A phenylalanine juts from a helix of the DUF1048 domain-containing protein of Enterococcus villorum, offering an aromatic ring beside a stretch of acidic and polar side chains. This protein is the target, and the binder is a 116-residue nanobody. Every structure and outcome here is computed, and none is measured.

Target sequence: MMFRKMIEEKKDWHAYMNRVKKLPEDYQMVYKECRKYFFKVLSVETFQMAECLQEILDLFEEGSTNGKAVLDITGKDIAAFCDGLIESQKY

Starting nanobody: QVQLVESGGGLVQPRGSLRLSCAASGFTISGNKLSWYRQAPGKEREMVSTILSFLGLTNYSDSVKGRFTISRDNAKNTVYLHMNSLKPEDTAVYYCNARYRGQNPWGQGTQVTVSS

This is the structural model for those sequences.
Amino acid sequence: MMFRKMIEEKKDWHAYMNRVKKLPEDYQMVYKECRKYFFKVLSVETFQMAECLQEILDLFEEGSTNGKAVLDITGKDIAAFCDGLIESQKY
Amino acid sequence: QVQLVESGGGLVQPRGSLRLSCAASGFTISGNKLSWYRQAPGKEREMVSTILSFLGLTNYSDSVKGRFTISRDNAKNTVYLHMNSLKPEDTAVYYCNARYRGQNPWGQGTQVTVSS
């Protein structure tokens, strides 16, 4: 019962990690900063944290494919970018 | 071409159950966020449930917590909404939505009617 669910979660985790590692170095650095910020401000909001991390990955993949610099997506204020993302995910 | 197609709606008695299906084509659901929304006549569309690819996490609106379950079958490329203990207030058109590479495809909707 839980064994099968855990395996499916590992497959999703590996797919997630591979996507992050394929980003350009500057994107990966900003991604890590966003992750640290989310862990600090959303520490007990597991779903919201995961949703924000998944959304950033989608945005960064689109931006890097289009040749944009990562700061063109986030702006220079990474915390403000992360705060805006948190607000946009509220239902 | 990215497409979502809902099915499984219908007429059901109060306290009954239904399972909705959302079949995806043109992309795989395994890497993407999928959600169920609903819209009753005269009301705004509201989120019902969301499932993330990351760690398989799920979320539910307060109005459906404990009664509805979202799930996915990656092999069938399909997301489900299992609805239990249905109430007349659950009557709505139910829509599937995905977040995919900057796009937000929607399905056409499937009608769920809970008799009063």

Numbering runs sequentially along each chain rather than by an antibody scheme. Residues belong to the binder unless marked as the target's. In the starting model, the CDR2 loop covers that ring, target Phe47, while Lys33 in CDR1 and Arg99 in CDR3 form salt bridges with target Glu51 and Glu55. A script chooses the changes, and each mutant is built on and compared with the best design so far.

## Mutant 1: positions 30 and 102

The changes are p.Ser30Val/p.Gly102Arg. Ser30 in CDR1 has no steady contact, and the backbone of Gly102 in CDR3 hydrogen-bonds to target Asp58. The pair is predicted to be very harmful and is dropped. No reliable complex emerges. Arginine might seem suited to this acidic surface, but it may not accommodate the backbone shape that glycine allows.

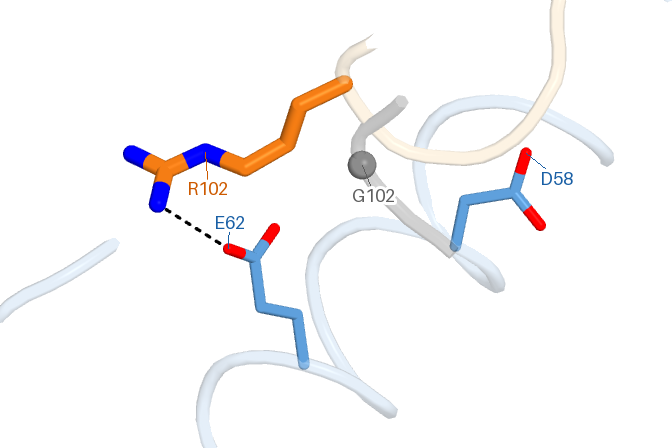
The p.Gly102Arg change near target Asp58 and Glu62, with the old side chain gray, the new one orange and target residues blue. In every panel, a dashed line is a polar contact in that particular model; the text follows the consensus of the predictions, so the two can differ.

## Mutant 2: positions 31 and 54

In p.Gly31His/p.Phe54Ser, the CDR1 glycine only grazes target Arg19 and Gln54. The CDR2 phenylalanine lies against target Trp13, Tyr16 and Ala50, its backbone bonded to target Gln54. The mutant ranks far higher, and both changes are kept. His31 rests on target Arg19, while Ser54 hydrogen-bonds to that arginine and retains the backbone bond. Asn32 also gains bonds to target Gln54 and Asp58. Better engagement of the arginine may explain the gain, though neither change can claim it alone.

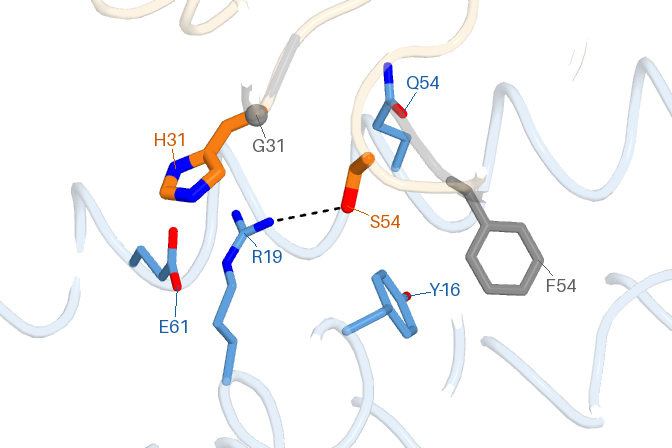
The p.Phe54Ser/p.Gly31His changes with target Tyr16, Arg19, Gln54 and Glu61, the old binder laid onto the new pose.

## Mutant 3: positions 32 and 33

Next comes p.Asn32Tyr/p.Lys33Ala in CDR1. Asn32 hydrogen-bonds to target Gln54 and Asp58, and Lys33 pairs with target Glu51 and bonds to target Gln89. The result is a large predicted loss, so both original residues stay. Tyr32 keeps the backbone bond to target Gln54 but merely leans on the aspartate, and Ala33 reaches neither of lysine's partners. Leaving these acidic groups without their polar partners is the likely cost.

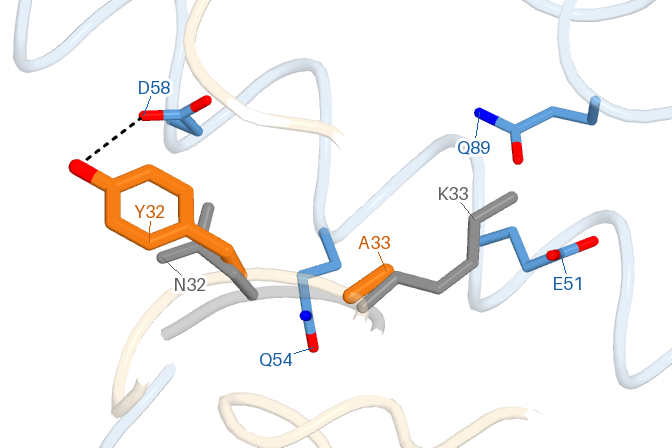
The p.Lys33Ala/p.Asn32Tyr changes among target Glu51, Gln54, Asp58 and Gln89.

## Mutant 4: positions 52 and 54

With p.Leu52Trp/p.Ser54Leu, both CDR2 side chains grow. Leu52 sits against target Phe47, Ala50, Glu51 and Gln54, and Ser54 bonds to target Arg19 and Gln54. This mutant is far inferior by the score and is set aside. Its placement is uncertain, but tryptophan may be too large for the space, and leucine's side chain cannot hydrogen-bond to the arginine.

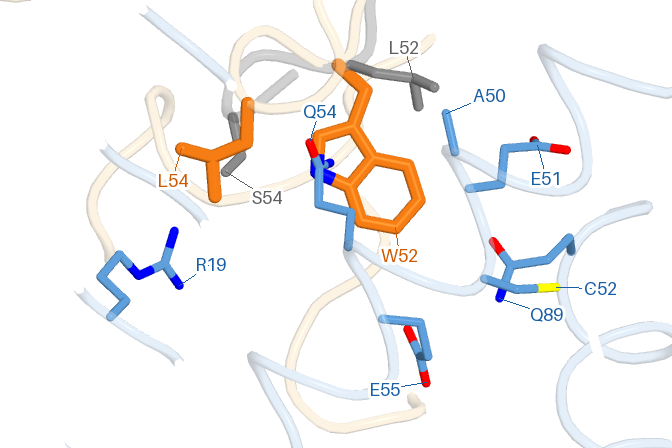
The p.Leu52Trp/p.Ser54Leu changes laid onto the earlier pose, near target Arg19, Ala50, Glu51 and Gln54.

## Mutant 5: positions 55 and 59

The pair p.Leu55Phe/p.Asn59Asp also lies in CDR2, where Leu55 contacts target Trp13, Tyr16 and Ala50, and Asn59 contacts target Phe47. It is predicted to be helpful and is carried forward. Phe55 keeps leucine's neighbors and adds target Ile7, Leu53 and Gln54, while Asp59 remains on the ring. Fuller coverage of a mostly hydrophobic patch plausibly outweighs the hydrogen bonds lost by Asn32, Lys33 and Arg99, although the aspartate may contribute too.

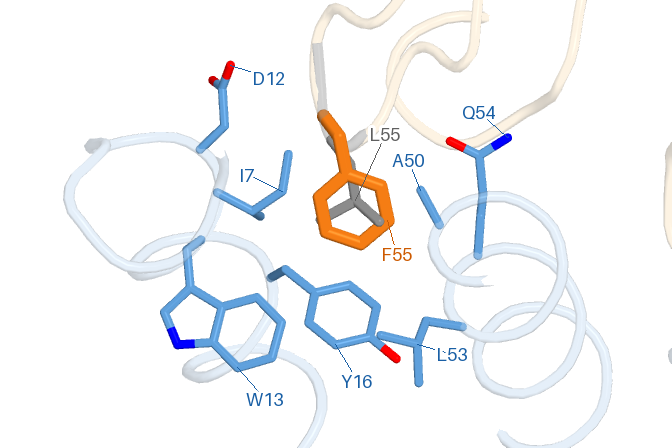
The p.Leu55Phe change beside target Ile7, Trp13, Tyr16, Ala50, Leu53 and Gln54.

## Mutant 6: positions 52 and 57

Here p.Leu52Thr/p.Leu57Ile replaces the leucines flanking target Phe47. Leu52 also touches target Ala50 and Glu51, and Leu57 touches target Ile7. The mutant ranks far lower and is discarded, with no dependable pose. Both replacements branch close to the backbone, and threonine is shorter and more polar, so they may fit less closely around the ring.

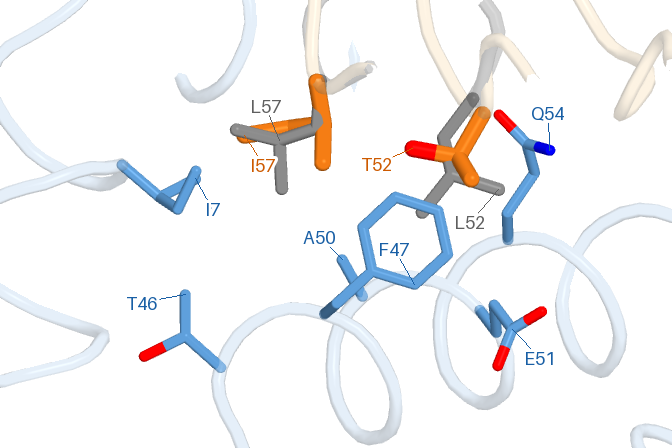
The p.Leu52Thr/p.Leu57Ile changes laid onto the earlier pose, near target Ile7, Phe47, Ala50 and Glu51.

## Mutant 7: positions 31 and 101

The changes p.His31Thr/p.Arg101Gly affect CDR1 and CDR3. His31 lies on target Arg19, while Arg101 touches target Glu62 and bonds through its backbone to target Asp58. A large predicted loss rules the pair out. The complex cannot be placed with confidence, perhaps because glycine removes a positive charge from an acidic patch and loosens the loop.

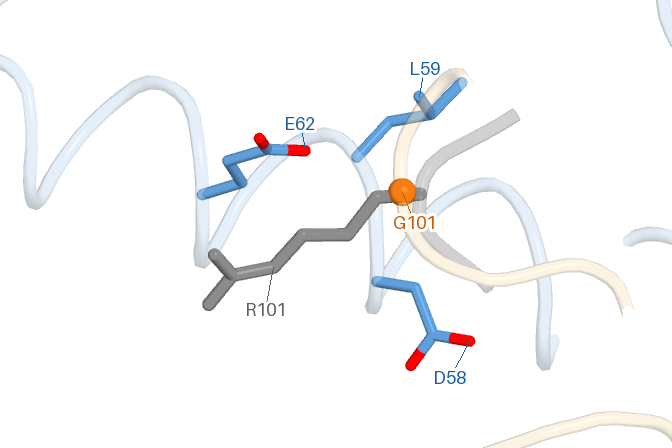
The p.Arg101Gly change near target Asp58, Leu59 and Glu62.

## Mutant 8: positions 53 and 54

In p.Ser53Thr/p.Ser54Gln, both CDR2 serines have backbone bonds to target Gln54, and Ser54 also bonds to target Arg19. The mutant is superior by the score and becomes the best design so far. Those bonds persist, and binder Gln54 additionally reaches the backbone of target Asp12 and rests on target Tyr16. Asn32, Lys33 and Arg99 regain hydrogen bonds. Glutamine's longer polar reach is a plausible cause, while threonine may steady the loop.

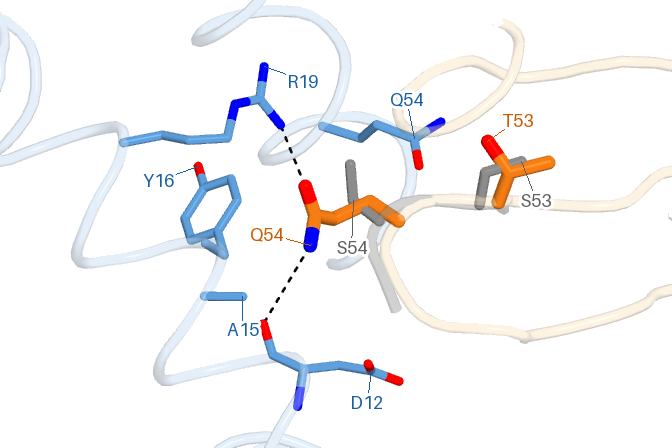
The p.Ser54Gln/p.Ser53Thr changes with target Asp12, Tyr16, Arg19 and Gln54.

## Mutant 9: positions 56 and 59

Now p.Gly56Lys/p.Asp59Tyr alters CDR2. Gly56 skims target Asp12, and Asp59, beside target Phe47, by this stage hydrogen-bonds to target Tyr91. The combination is predicted to be very harmful and is not kept. Lys56 forms salt bridges with target Glu9 and Asp12 but approaches the like charge of target Lys11. Tyr59 loses the bond to target Tyr91, and binder Gln54 loses its bond to target Asp12. The new salt bridges apparently cannot repay these costs.

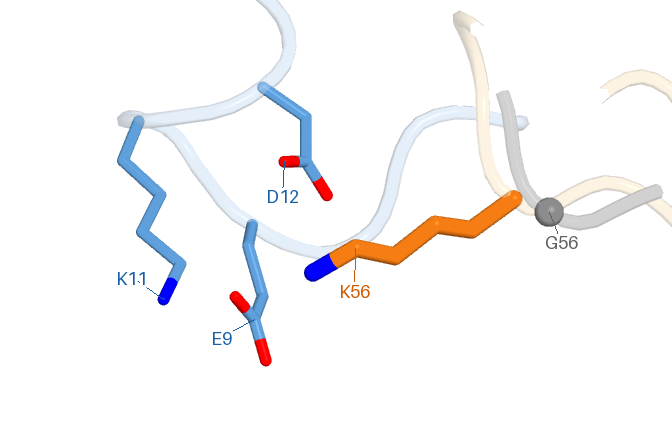
The p.Gly56Lys change near target Glu9, Lys11 and Asp12.

## Mutant 10: positions 52 and 101

The mutant p.Leu52Thr/p.Arg101His changes the leucine on target Phe47, Ala50 and Glu51, and an arginine that now makes a salt bridge with target Asp58. It ranks far lower and is abandoned. No trustworthy pose is found. Histidine is shorter and mostly neutral, so it would replace that bridge poorly, and threonine may weaken the hydrophobic contact.

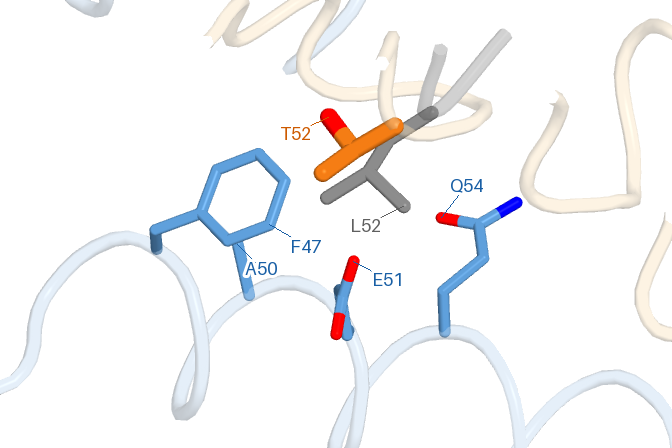
The p.Leu52Thr change facing target Phe47, Ala50, Glu51 and Gln54.

## Mutant 11: positions 52 and 99

With p.Leu52Gly/p.Arg99Ser, the side chain against target Phe47 disappears, as does the arginine linking CDR3 to target Glu55 and Ser88. The score finds this far inferior, and it goes no further. The pose is unresolved, but glycine probably leaves a gap, and serine cannot make a salt bridge.

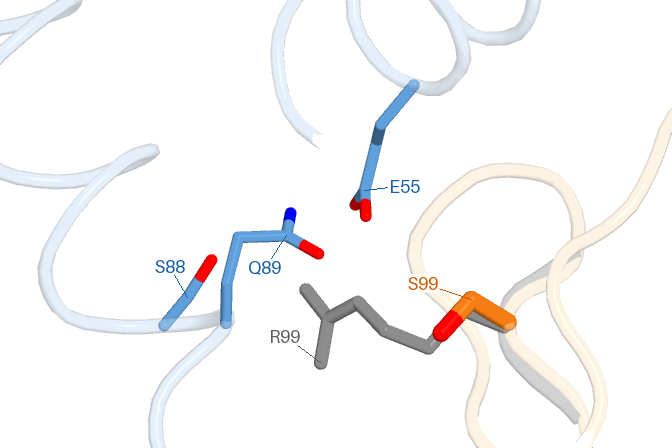
The p.Arg99Ser change laid onto the earlier pose, near target Glu55, Ser88 and Gln89.

## Mutant 12: positions 31 and 54

The changes p.His31Gly/p.Gln54Phe restore starting residues. His31 rests on target Arg19, and binder Gln54 bonds to that arginine and to target Asp12. The predicted loss is large, so neither is adopted. Gly31 hardly reaches the target. Phe54 contacts target Ala15, Tyr16, Arg19, Gln54 and Leu57 but makes no side-chain hydrogen bonds, while Phe55 and binder Leu57 leave target Ile7. As in mutant 2, histidine with a polar residue at 54 seems the better match.

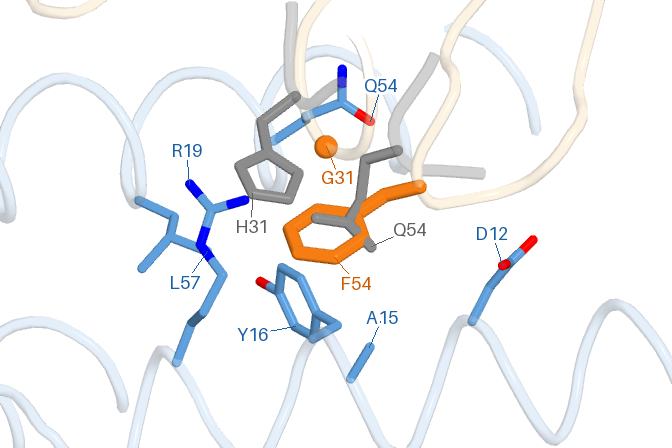
The p.Gln54Phe/p.His31Gly changes with target Asp12, Ala15, Tyr16, Arg19, Gln54 and Leu57.

## Mutant 13: positions 31 and 59

Next, p.His31Val/p.Asp59Trp replaces the histidine on target Arg19 and the aspartate beside target Phe47 and Tyr91. The pair is predicted to be very harmful and is rejected. Val31 has no lasting contact, and Trp59 touches the phenylalanine without bonding to the tyrosine. Lys33 and Arg99 also lose hydrogen bonds, which a new salt bridge from Arg72 to target Asp12 seemingly fails to offset.

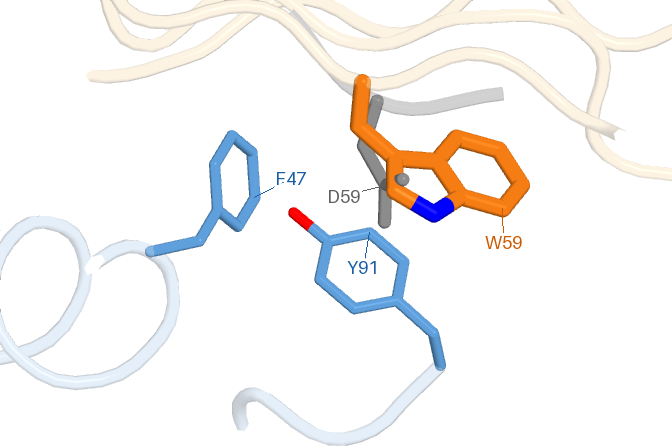
The p.Asp59Trp change beside target Phe47 and Tyr91.

## Mutant 14: positions 59 and 102

In p.Asp59Phe/p.Gly102Tyr, rings replace the aspartate bonded to target Tyr91 and a glycine that brushes target Leu59. The mutant ranks far lower and is left behind. Phe59 lies on target Phe47 and Tyr102 on target Leu59, but the bond to target Tyr91 vanishes, as does binder Gln54's bond to target Asp12. Added aromatic surface seems a poor trade for these bonds.

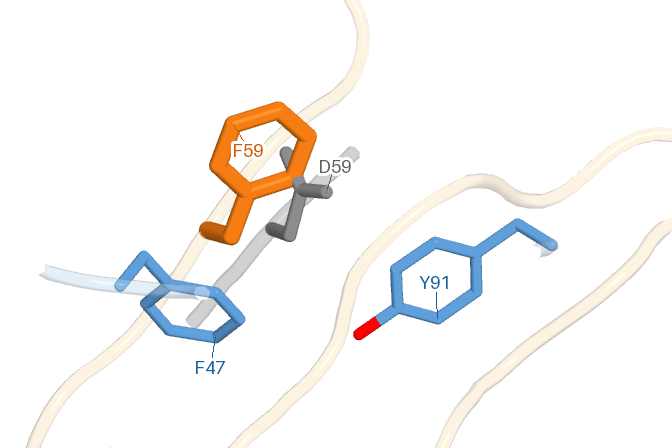
The p.Asp59Phe change beside target Phe47 and Tyr91.

## Mutant 15: positions 50 and 53

The pair p.Thr50Leu/p.Thr53Ser changes two CDR2 threonines. Thr50 touches target Phe47 and hydrogen-bonds to target Tyr91, and Thr53's backbone bonds to target Gln54. A large predicted loss follows, and the threonines stay. Ser53 retains its bond, while Leu50 contacts both rings but has no hydroxyl for the tyrosine. That may be the cost, together with bonds lost by Asn32 and Lys33.

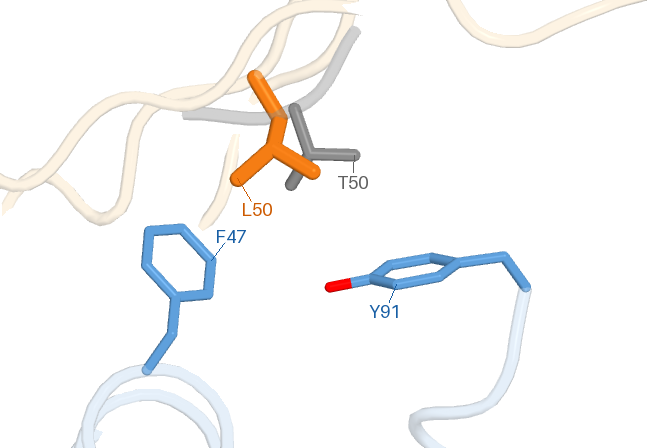
The p.Thr50Leu change beside target Phe47 and Tyr91.

## Mutant 16: positions 31 and 59

With p.His31Thr/p.Asp59Asn, the contacts at stake are histidine's with target Arg19 and aspartate's with target Phe47 and Tyr91. The mutant is inferior by the score, though not drastically, and is dropped. Thr31 still touches the arginine and Asn59 the phenylalanine, but the bond to the tyrosine goes, along with backbone bonds involving Thr53 and Arg99. A neutral amide may accept the tyrosine's hydrogen bond less well than a carboxylate.

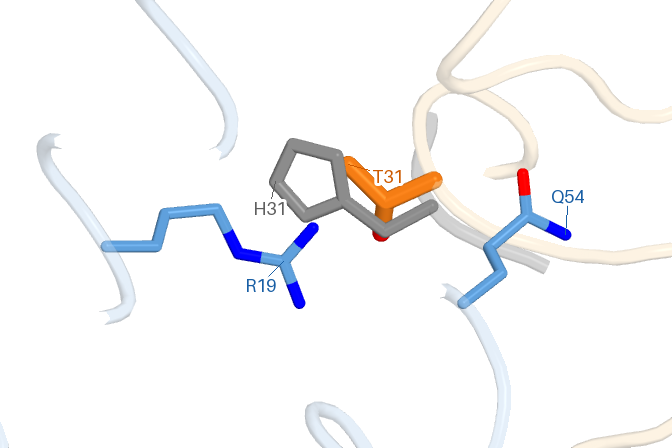
The p.His31Thr change near target Arg19 and Gln54.

## Mutant 17: positions 52 and 56

The changes p.Leu52Asn/p.Gly56Arg replace the leucine against target Phe47, Ala50 and Glu51 and the glycine near target Asp12. They are predicted to be very harmful and are discarded. No convincing complex forms in the model. Asparagine resembles leucine in shape but is polar, and the CDR2 turn may depend on glycine's flexibility.

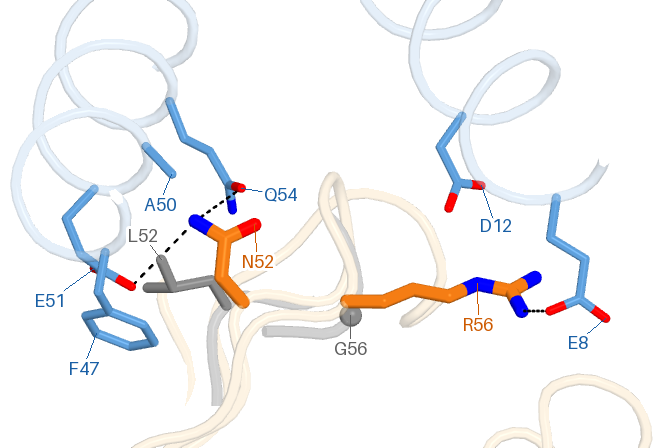
The p.Leu52Asn/p.Gly56Arg changes with target Glu8, Asp12, Phe47, Ala50 and Glu51.

## Mutant 18: positions 52 and 99

Here p.Leu52Thr/p.Arg99Ser shortens the leucine on target Phe47 and the arginine reaching target Glu55 and Ser88. The mutant ranks far lower and is not retained. As in mutant 11, the pose is unreliable, suggesting that threonine does not rescue position 52, that the lost salt bridge is costly in itself, or both.

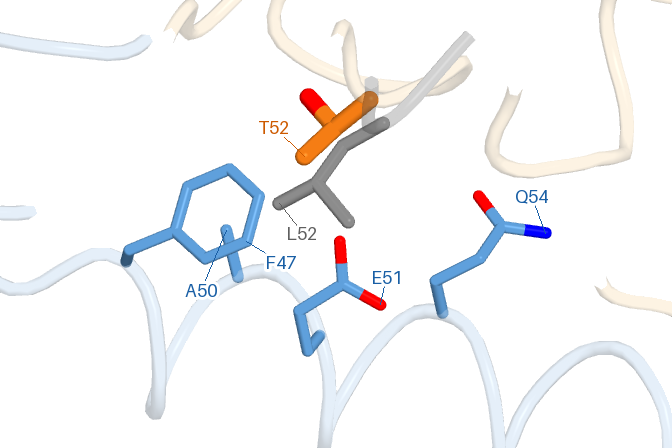
The p.Leu52Thr change near target Phe47, Ala50, Glu51 and Gln54.

## Mutant 19: positions 31 and 55

In p.His31Gly/p.Phe55Leu, starting residues replace the histidine on target Arg19 and the phenylalanine against target Ile7, Tyr16, Ala50 and Gln54. The outcome is a large predicted loss, and the best design so far stands. Gly31 scarcely meets the arginine. Leu55 touches target Phe3, Ile7 and Tyr16 but leaves target Ala50 and Gln54, and Thr53, binder Gln54 and Arg99 lose hydrogen bonds. The two rings may help seat the loops.

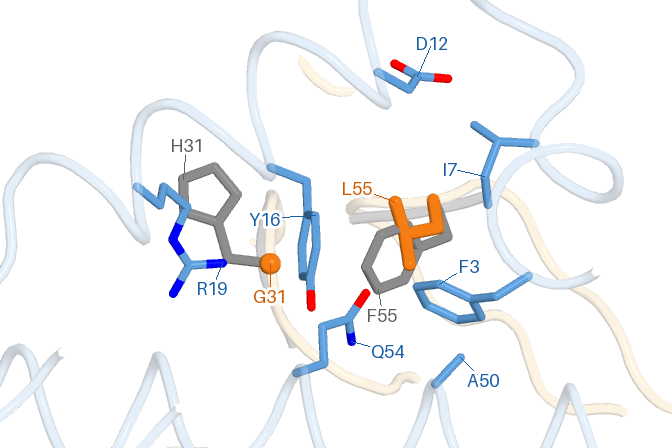
The p.Phe55Leu/p.His31Gly changes with target Phe3, Ile7, Tyr16, Arg19, Ala50 and Gln54.

## What the predictions favor

The overall best is mutant 8, which carries p.Gly31His/p.Ser53Thr/p.Phe54Gln/p.Leu55Phe/p.Asn59Asp relative to the start. It ranks far higher than the starting nanobody and has a confidently predicted interface.

Final nanobody: QVQLVESGGGLVQPRGSLRLSCAASGFTISHNKLSWYRQAPGKEREMVSTILTQFGLTDYSDSVKGRFTISRDNAKNTVYLHMNSLKPEDTAVYYCNARYRGQNPWGQGTQVTVSS

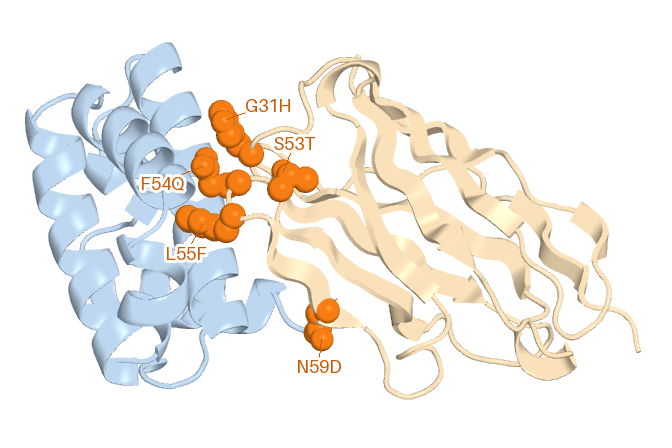
The whole final complex, with the target pale blue, the binder pale orange and side chains that differ from the start as orange spheres.

Because changes always come in pairs, individual preferences are inferences. The predictions favor a fitted hydrophobic center in CDR2: Leu52 and Leu57 around target Phe47, and Phe55 against target Ile7, Tyr16 and Ala50. Every mutant that replaces Leu52, whether with a larger, smaller or polar residue, lacks a reliable pose.

Around this center, they favor specific polar partners. His31 and binder Gln54 engage target Arg19, Thr53's backbone holds target Gln54, and Thr50 and Asp59 hydrogen-bond to target Tyr91. Along the acidic helix, Lys33, Arg99 and Arg101 supply positive charges for target Glu51, Glu55 and Asp58, with Asn32 also bonding to that aspartate.

The models argue against removing those charges, putting aromatic residues at 59 or hydrophobic ones at 50 and 54, and enlarging Gly56 or Gly102. They favor keeping the existing hydrogen bonds and salt bridges over trading them for bulk.